A tyrosine on a β-strand of the target, acylphosphatase from Megamonas, lay against three residues of the starting nanobody's CDR1 loop. Around it, the site spanned helix and strand surfaces with both nonpolar and charged side chains.

Target sequence: MTDVKRYKAILTGRVQGVGLRFFTMENASKLGLTGWVKNMADGTVHLEVQGEDSVITEFVNIIKKGNFIINVETFDAEEIPVIEEEKAFIIRN

Starting nanobody: QVQLQESGGGLVQAGGSLRLSCTTSGFPFILFQMSWFRQAPGEEREFVGEIAAFGGDTRYADSVKGRFTISRDNAKNTFYLQMNSLKTEDTAVYYCARNRSGGGSTSESYFDPWGQGTQVTVSS

Predicted starting complex, target first:
């Protein structure tokens, strides 16, 4: 069975200027996930995340919970092709 | 392997209630918007309603608004259609589907996969 998947997602809500990108990178790195997160000019946050589905589920639960400041209202995801040899989760500018 | 399985269909008298379930596996359920559709004999598949990822906002077709309620249980990878005040025109095969394109569309081509369907029959 293939155990590594990749998803892109668009996040809306109280997501920019609230530390979400660092929150996301830290939790993804801790879970061994790879990908990236980026603030977009339209006020949304885009991310791509790669790893096993069960680990990605845990990661998304953490993002859903957020914190005192971070509030993700919508999360729109799509499965995309895996990127070979990706080694880290990073913030893109 | 991504799987969706509807359950809870059956025969019910007009004015009655029925609750459908869609159990999912093989993908991170919490990520995805999920929808219910239905198809009466000789008709095209009709959008019934949807629920956003994270157990968020719901949206319904005008024909069922106020009577049907969608909810989700992310811990069980399951979402539900509570149908109240059923009418004979609600008779159809009901399908659950995963929205693969980020929501907003009711076109069948934006949904993959689909369940096998569960029959709901409302008698007068």
């Amino acid at each position: 069975m293939t155990d590594v998947k990749r998803y892109k997602a668009i996040l809306t809500g109280r997501v920019q200027g609230v530390g979400l990108r660092f929150f996301t990178m830290e939790n993804a790195s801790k879970l061994g996930l790879t990908g990236w997160v980026k603030n977009m000019a339209d006020g949304t946050v885009h991310l791509e995340v790669q790893g096993e589905d069960s680990v990605i589920t845990e990661f998304v639960n953490i993002i859903k919970k957020g914190n005192f400041i971070i509030n993700v209202e919508t999360f729109d995801a799509e499965e995309i092709p895996v990127i070979e040899e990706e080694k880290a989760f990073i913030i893109r500018n | 392997q991504v799987q969706l399985q509807e359950s809870g269909g059956g025969l019910v008298q007009a004015g009655g209630s029925l609750r459908l379930s869609c159990t999912t596996s093989g993908f991170p359920f919490i990520l995805f918007q999920m929808s219910w559709f239905r198809q009466a004999p000789g008709e095209e598949r009709e959008f019934v309603g949807e629920i956003a990822a994270f157990g968020g906002d719901t949206r319904y077709a005008d024909s069922v608004k106020g009577r049907f309620t969608i909810s989700r249980d992310n811990a069980k990878n399951t979402f539900y259609l509570q149908m109240n005040s059923l009418k004979t025109e609600d008779t159809a095969v009901y399908y659950c589907a995963r929205n693969r394109s980020g929501g907003g569309s009711t076109s069948e081509s934006y949904f993959d996969p689909w369940g096998q369907g569960t029959q709901v029959t409302v008698s007068s």

All structures and binding outcomes described here were predicted by computation, and none was measured in a laboratory. Residues are numbered sequentially along each chain, without an antibody numbering scheme. Each trial mutated the baseline, meaning the best design so far, and was compared with it.

## Trial 1: F27K

The mutation F27K replaced a CDR1 phenylalanine that only grazed the target's Asp53. The variant was inferior by the score. It could not be placed on the target with confidence, so the lysine's contacts were unknown. Since the ring had contributed little direct contact, it may have served to shape the loop.

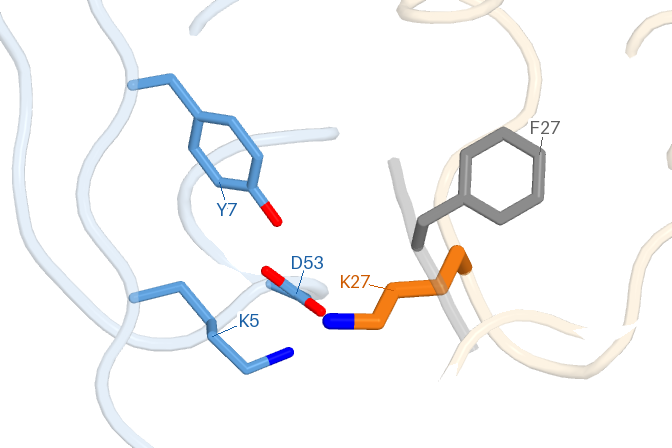
F27K laid onto the baseline pose near target Lys5, Tyr7 and Asp53, with the old side chain in gray, the new one in orange and target residues in blue. Only one of the repeated predictions is pictured each time, with dashes for its possible hydrogen bonds; the description keeps to bonds found in a majority of the models.

## Trial 2: P28K

Next door, P28K removed a proline that rested against target Tyr7, Asp53 and Thr57. The modelled interface deteriorated, and again no reliable pose emerged. Proline is compact and restricts the backbone, two properties that a long, flexible lysine probably could not supply.

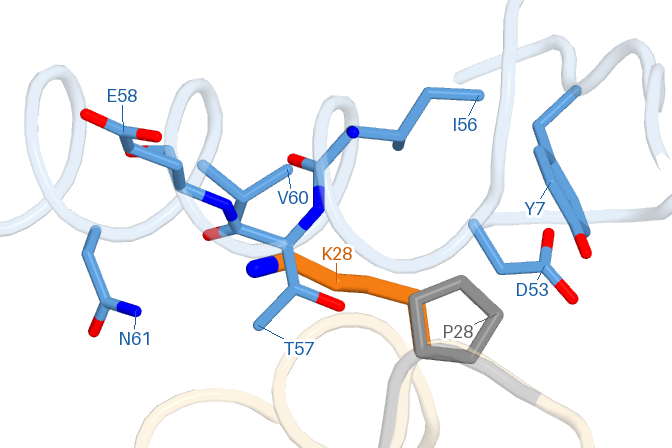
P28K laid onto the baseline pose, with target Tyr7, Asp53 and Thr57.

## Trial 3: F32K+F54Y

F32K+F54Y changed two binder rings. Phe32 in CDR1 had touched target Tyr7 and Ala77, while Phe54 in CDR2 had lain against target Val60, Lys64, Val72 and Phe75, with a backbone hydrogen bond to Lys64. The pair scored as inferior and gave no dependable pose. Both mutations brought polar groups to largely nonpolar contacts, so either could have been responsible.

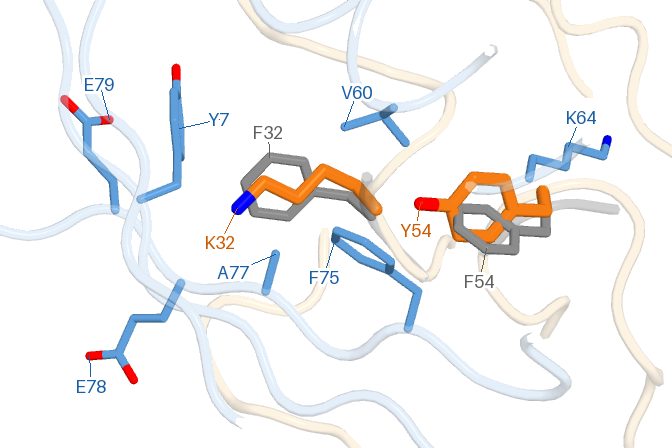
F32K+F54Y laid onto the baseline pose, with target Tyr7, Val60, Lys64, Phe75 and Ala77.

## Trial 4: D57I+G102I

D57I+G102I replaced Asp57 in CDR2, which had no lasting target contact, and Gly102 in CDR3, which brushed target Asp76 and Ala77. The modelled interface improved greatly, and both mutations entered the baseline.

Binder Ile102 lay across target Lys8, Ile10, Asp76, Ala77 and Glu78 and made a backbone hydrogen bond to Glu78, whereas binder Ile57 only skimmed target Glu73 and Thr74. Elsewhere, binder Gly103 gained a backbone hydrogen bond to target Asp76, and binder Leu31 reached target Ile56. A branched hydrophobic side chain suits a strand surface, so the contacts pointed to position 102, although the two mutations were not separated.

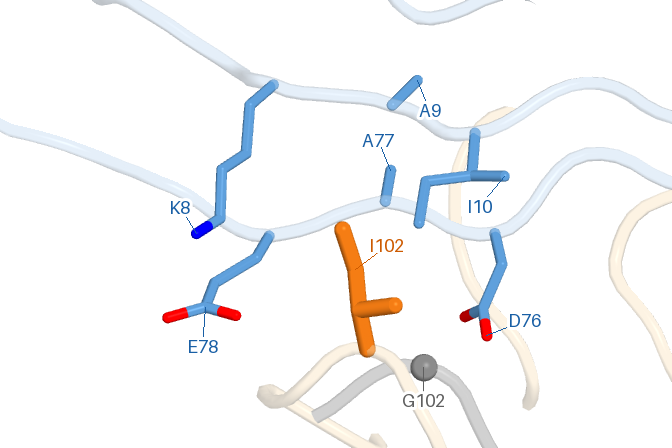
G102I with target Lys8, Ile10, Asp76, Ala77 and Glu78.

## Trial 5: R100A

R100A shortened a CDR3 arginine that made only glancing contact with target Ala77 and Glu78. The result was far inferior by the score. The nanobody adopted a different pose, with Ala100 hydrogen-bonded to target Phe75, backbone to backbone. The arginine's positive charge may have helped orient the loop beside the acidic strand.

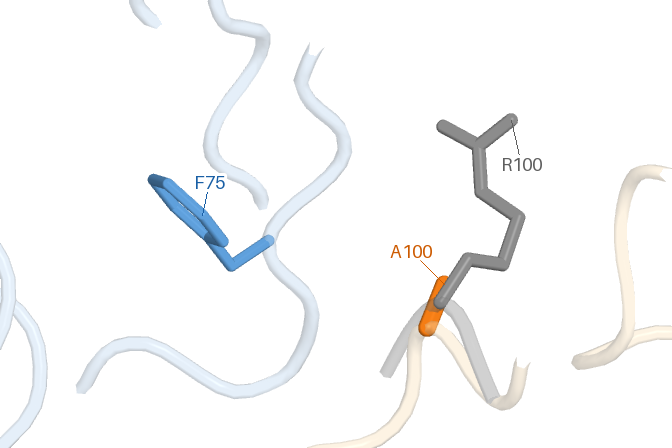
R100A near target Phe75, with the old binder laid onto the new pose.

## Trial 6: R100H+I102L

R100H+I102L altered the same lightly touching arginine along with binder Ile102, which bridged the target strands carrying Ile10 and Glu78. The modelled interface deteriorated sharply. His100 met target Glu79, but Leu102 lacked the contact with target Ile10 and the backbone bond to Glu78, and the bond from binder Gly103 to target Asp76 vanished. Leucine's different branching may have unseated the loop, though the loss of arginine could also have mattered.

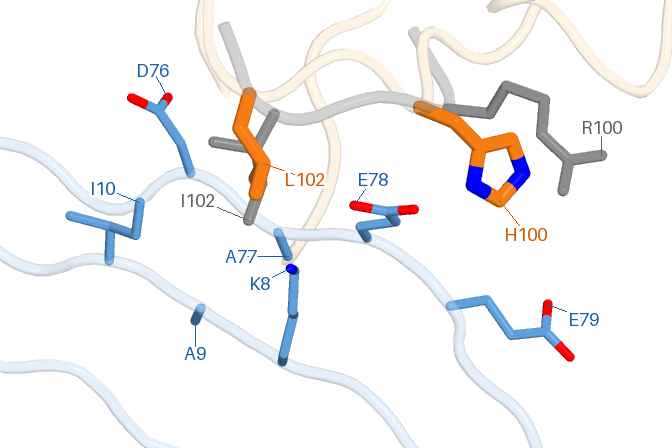
R100H+I102L with target Lys8, Ile10, Asp76, Glu78 and Glu79.

## Trial 7: P28E+S101R

P28E+S101R replaced the CDR1 proline lying on target Tyr7 and Asp53, and a CDR3 serine at the fringe of target Asp76, Ala77 and Glu78. By the score, this variant was far inferior. No trustworthy pose was obtained. A glutamate near target Asp53 could have been repelled while also loosening CDR1, but this trial alone could not apportion the loss.

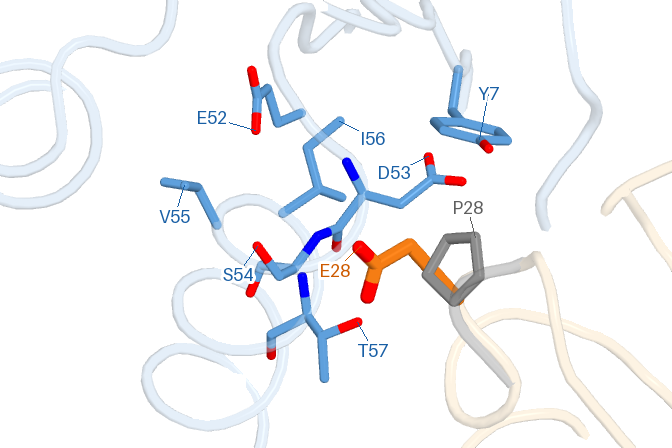
P28E laid onto the baseline pose, with target Tyr7, Glu52, Asp53 and Thr57.

## Trial 8: N99R

N99R changed a CDR3 asparagine that had no persistent contact with the target. The variant was superior by the score and became the baseline. Arg99 made no steady contact either, but binder Gln33 gained a hydrogen bond to target Asp76. The benefit was presumably indirect, through the arrangement of neighbouring side chains or added positive charge near an acidic surface.

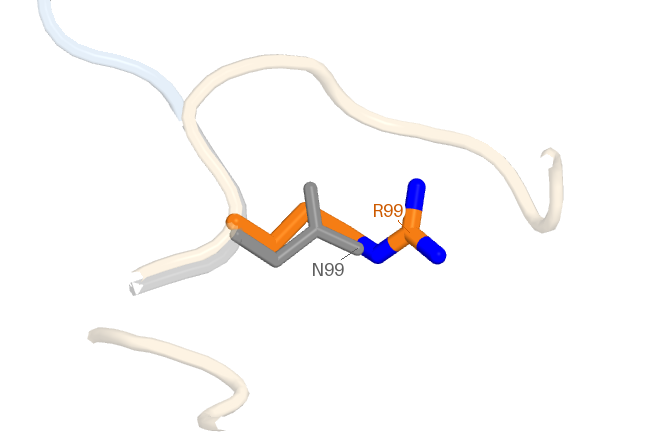
N99R, with no target residue close enough to be drawn.

## Trial 9: R100Y+I102Y

R100Y+I102Y put tyrosines in place of binder Arg100, which grazed target Glu78, and binder Ile102, which covered the two target strands. A large deterioration of the modelled interface followed. Tyr100 still brushed Glu78, but Tyr102 lost target Lys8, and the loop's backbone bonds to target Glu78 and Asp76 both disappeared. A bulky ring may have held the backbone away from the strand, with the lost charge at position 100 a second possible cause.

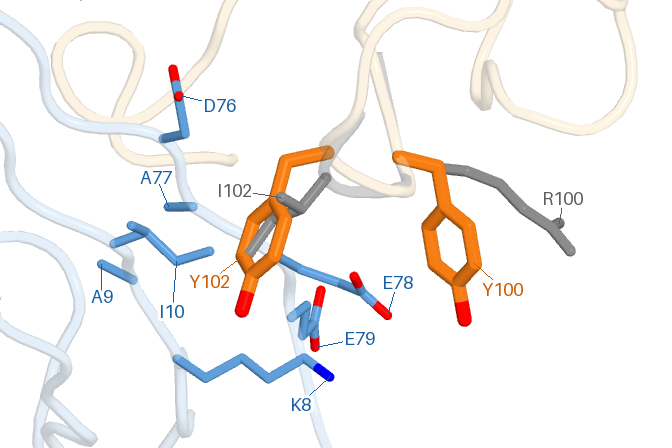
R100Y+I102Y with target Lys8, Ile10, Asp76 and Glu78.

## Trial 10: F32R+G104Y

F32R+G104Y exchanged the CDR1 ring that touched target Tyr7 and Ala77, and a CDR3 glycine with no stable contact. The combination proved far inferior by the score.

Arg32 hydrogen-bonded to the backbone of target Ala77, while Tyr104 found no regular partner. Binder Leu31 and Ala53 gained backbone bonds to target Ala77 and Asp76, respectively, and binder Gln33 traded its bond to Asp76 for simple contact. Meanwhile, binder Ile30 and Leu31 lost the target helix residues Thr57 and Ile56. The new polar contacts apparently did not repay the lost packing, though neither mutation was tested alone.

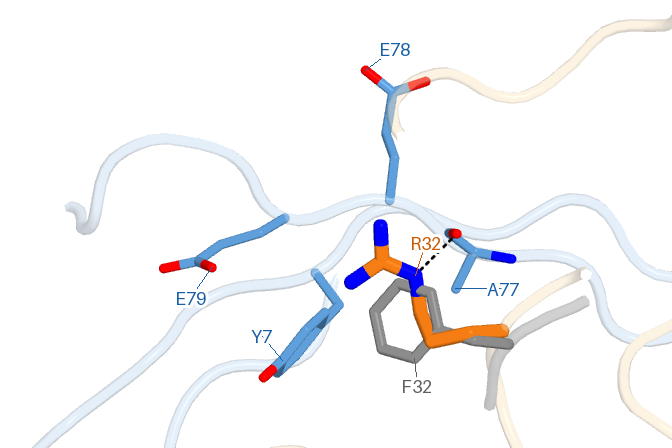
F32R with target Tyr7, Ala77, Glu78 and Glu79.

## Trial 11: S101R

S101R, now by itself, replaced the CDR3 serine that lightly touched target Glu78. The score was essentially unchanged, and the baseline kept its serine. Arg101 also only grazed Glu78, so a nearby opposite charge was evidently not enough for a gain. This tolerance suggested that P28E had caused the loss in trial 7, although the baseline then was different.

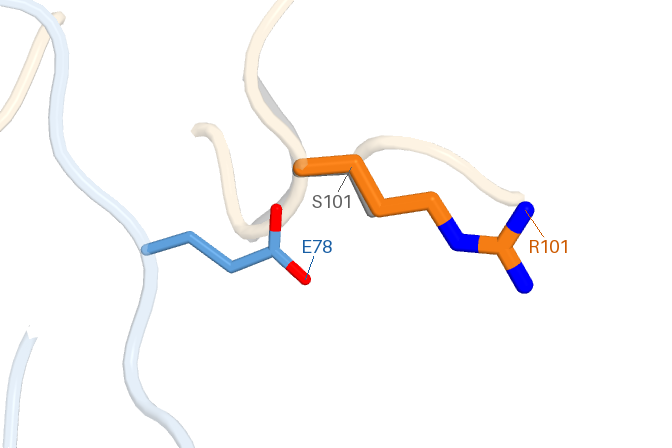
S101R beside target Glu78.

## Trial 12: Q33Y+S101R

Q33Y+S101R combined that mutation beside target Glu78 with replacement of the CDR1 glutamine hydrogen-bonded to target Asp76. The modelled interface improved, and both mutations were carried forward. Tyr33 lay against target Asp76, and Arg101 now settled onto Glu78. Because S101R alone had been neutral, the tyrosine probably made the difference, either through its broad ring or by helping the arginine into place.

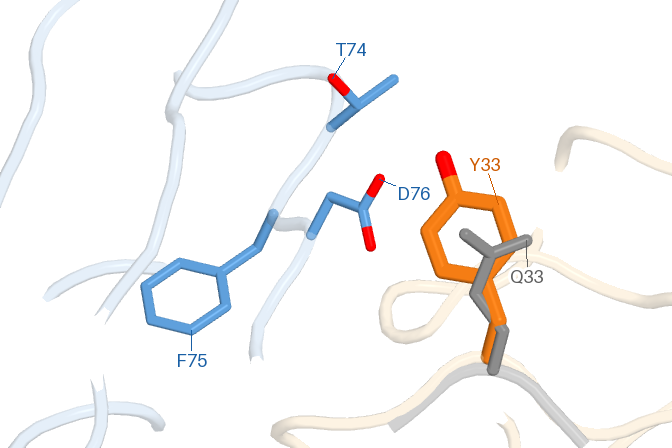
Q33Y with target Thr74, Phe75 and Asp76.

## Trial 13: R99Y

R99Y removed a CDR3 arginine that by now made faint contact with target Asp76 and Ala77. The variant scored as far inferior. Tyr99 had no consistent target contact, and so small a change in contacts did not explain so large a loss. Arginine had now outscored both asparagine and tyrosine here, consistent with a role for positive charge.

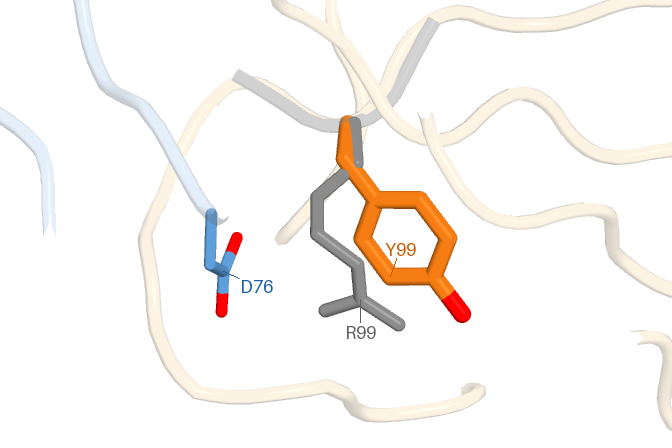
R99Y near target Asp76.

## Trial 14: F32Y+R100L

F32Y+R100L added a hydroxyl to the binder ring on target Tyr7 and Ala77, and replaced the arginine that skirted target Ala77, Glu78 and Glu79. The modelled interface deteriorated severely. In an altered pose, Tyr32 hydrogen-bonded to the backbone of target Phe75 and Ala77, while Leu100 brushed target Glu73, Thr74 and Phe75. R100A had also changed the pose, so losing the arginine may have sufficed, leaving the effect of F32Y uncertain.

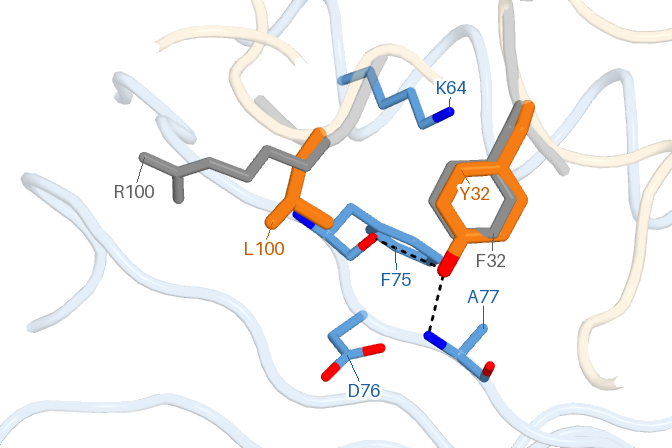
F32Y+R100L with target Lys64, Phe75, Asp76 and Ala77, the old binder laid onto the new pose.

## Trial 15: I102N

I102N placed a polar side chain of similar size where the binder's isoleucine covered target Lys8, Ile10 and Asp76 through Glu78. It was inferior by the score. Asn102 kept the backbone bond to target Glu78 and added hydrogen bonds to Asp76 and the backbone of Asp76 and Ala77. However, it no longer touched Lys8 or Ile10, and binder Ile30 lost target Thr57. Nonpolar coverage seemed to be worth more here than extra hydrogen bonds, which must compete with water.

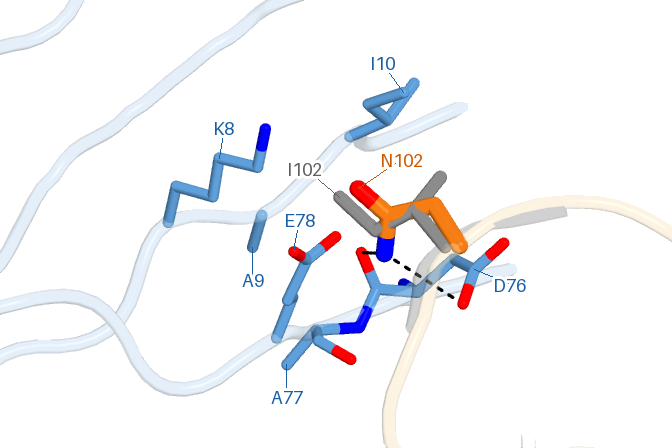
I102N with target Lys8, Ile10, Asp76, Ala77 and Glu78.

## Trial 16: F54Y+R101Y

F54Y+R101Y changed the CDR2 ring seated among target Val60, Lys64, Val72 and Phe75, and the CDR3 arginine on target Glu78. The modelled interface deteriorated. Tyr101 retained the Glu78 contact, but Tyr54 lay against target Asn61 and Lys64 and lost all three hydrophobic partners. Binder Leu31 also lost target Phe75. The hydroxyl plausibly suited this nonpolar patch poorly, although a cost from R101Y could not be excluded.

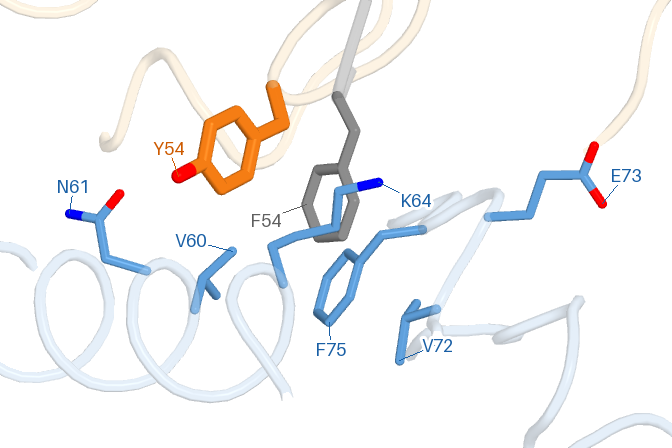
F54Y with target Val60, Asn61, Lys64, Val72 and Phe75.

## Trial 17: Y33F+F54L

Y33F+F54L took the hydroxyl from the binder tyrosine on target Asp76 and replaced the CDR2 ring on the same nonpolar patch. By the score, the pair was inferior. Phe33 still touched Asp76. Leu54 kept target Lys64, Val72 and Phe75 and made a backbone bond to Lys64, but did not reach Val60. The smaller side chain may have covered the patch less fully, though the missing hydroxyl at position 33 could have contributed.

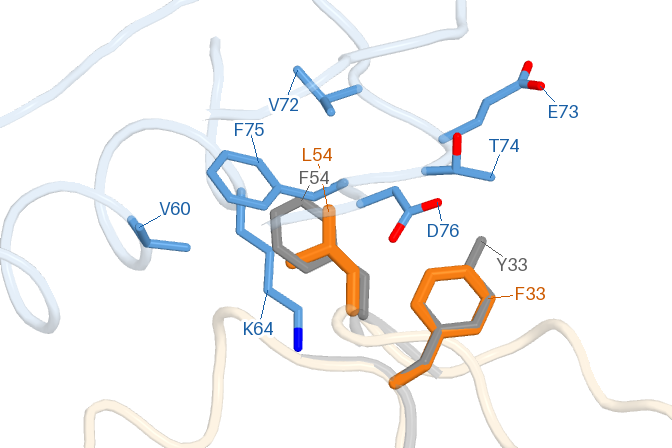
Y33F+F54L with target Val60, Lys64, Val72, Phe75 and Asp76.

## The best design and the target's preferences

The best design came from trial 12 and carried Q33Y+D57I+N99R+S101R+G102I. It was far superior to the start by the score, and its interface was predicted with confidence.

Final nanobody: QVQLQESGGGLVQAGGSLRLSCTTSGFPFILFYMSWFRQAPGEEREFVGEIAAFGGITRYADSVKGRFTISRDNAKNTFYLQMNSLKTEDTAVYYCARRRRIGGSTSESYFDPWGQGTQVTVSS

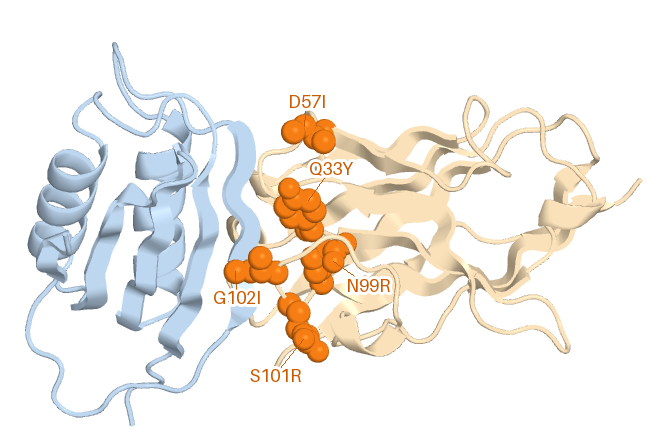
The whole final complex, with the target in pale blue, the binder in pale orange and side chains that differ from the start as orange spheres.

The predictions favored a nonpolar CDR1 face, with Pro28, Ile30, Leu31 and Phe32 covering target Tyr7 and the neighbouring helix and strand, and Phe27 retained beside them. In CDR2 they favored phenylalanine at position 54, against target Val60, Val72 and Phe75. In CDR3 they favored isoleucine at position 102, reaching target Lys8 and Ile10 while the loop backbone bonded to Asp76 and Glu78.

Along that acidic strand, the preferred binder had Tyr33 on target Asp76, accompanied by Arg101 on Glu78, and kept arginines at positions 99 and 100 despite their sparse contacts. The predictions disfavored removing either of those two arginines or putting charges at binder positions 27, 28 or 32. They also went against variants that changed the shape or polarity of Phe54 or Ile102, even when new hydrogen bonds formed in return.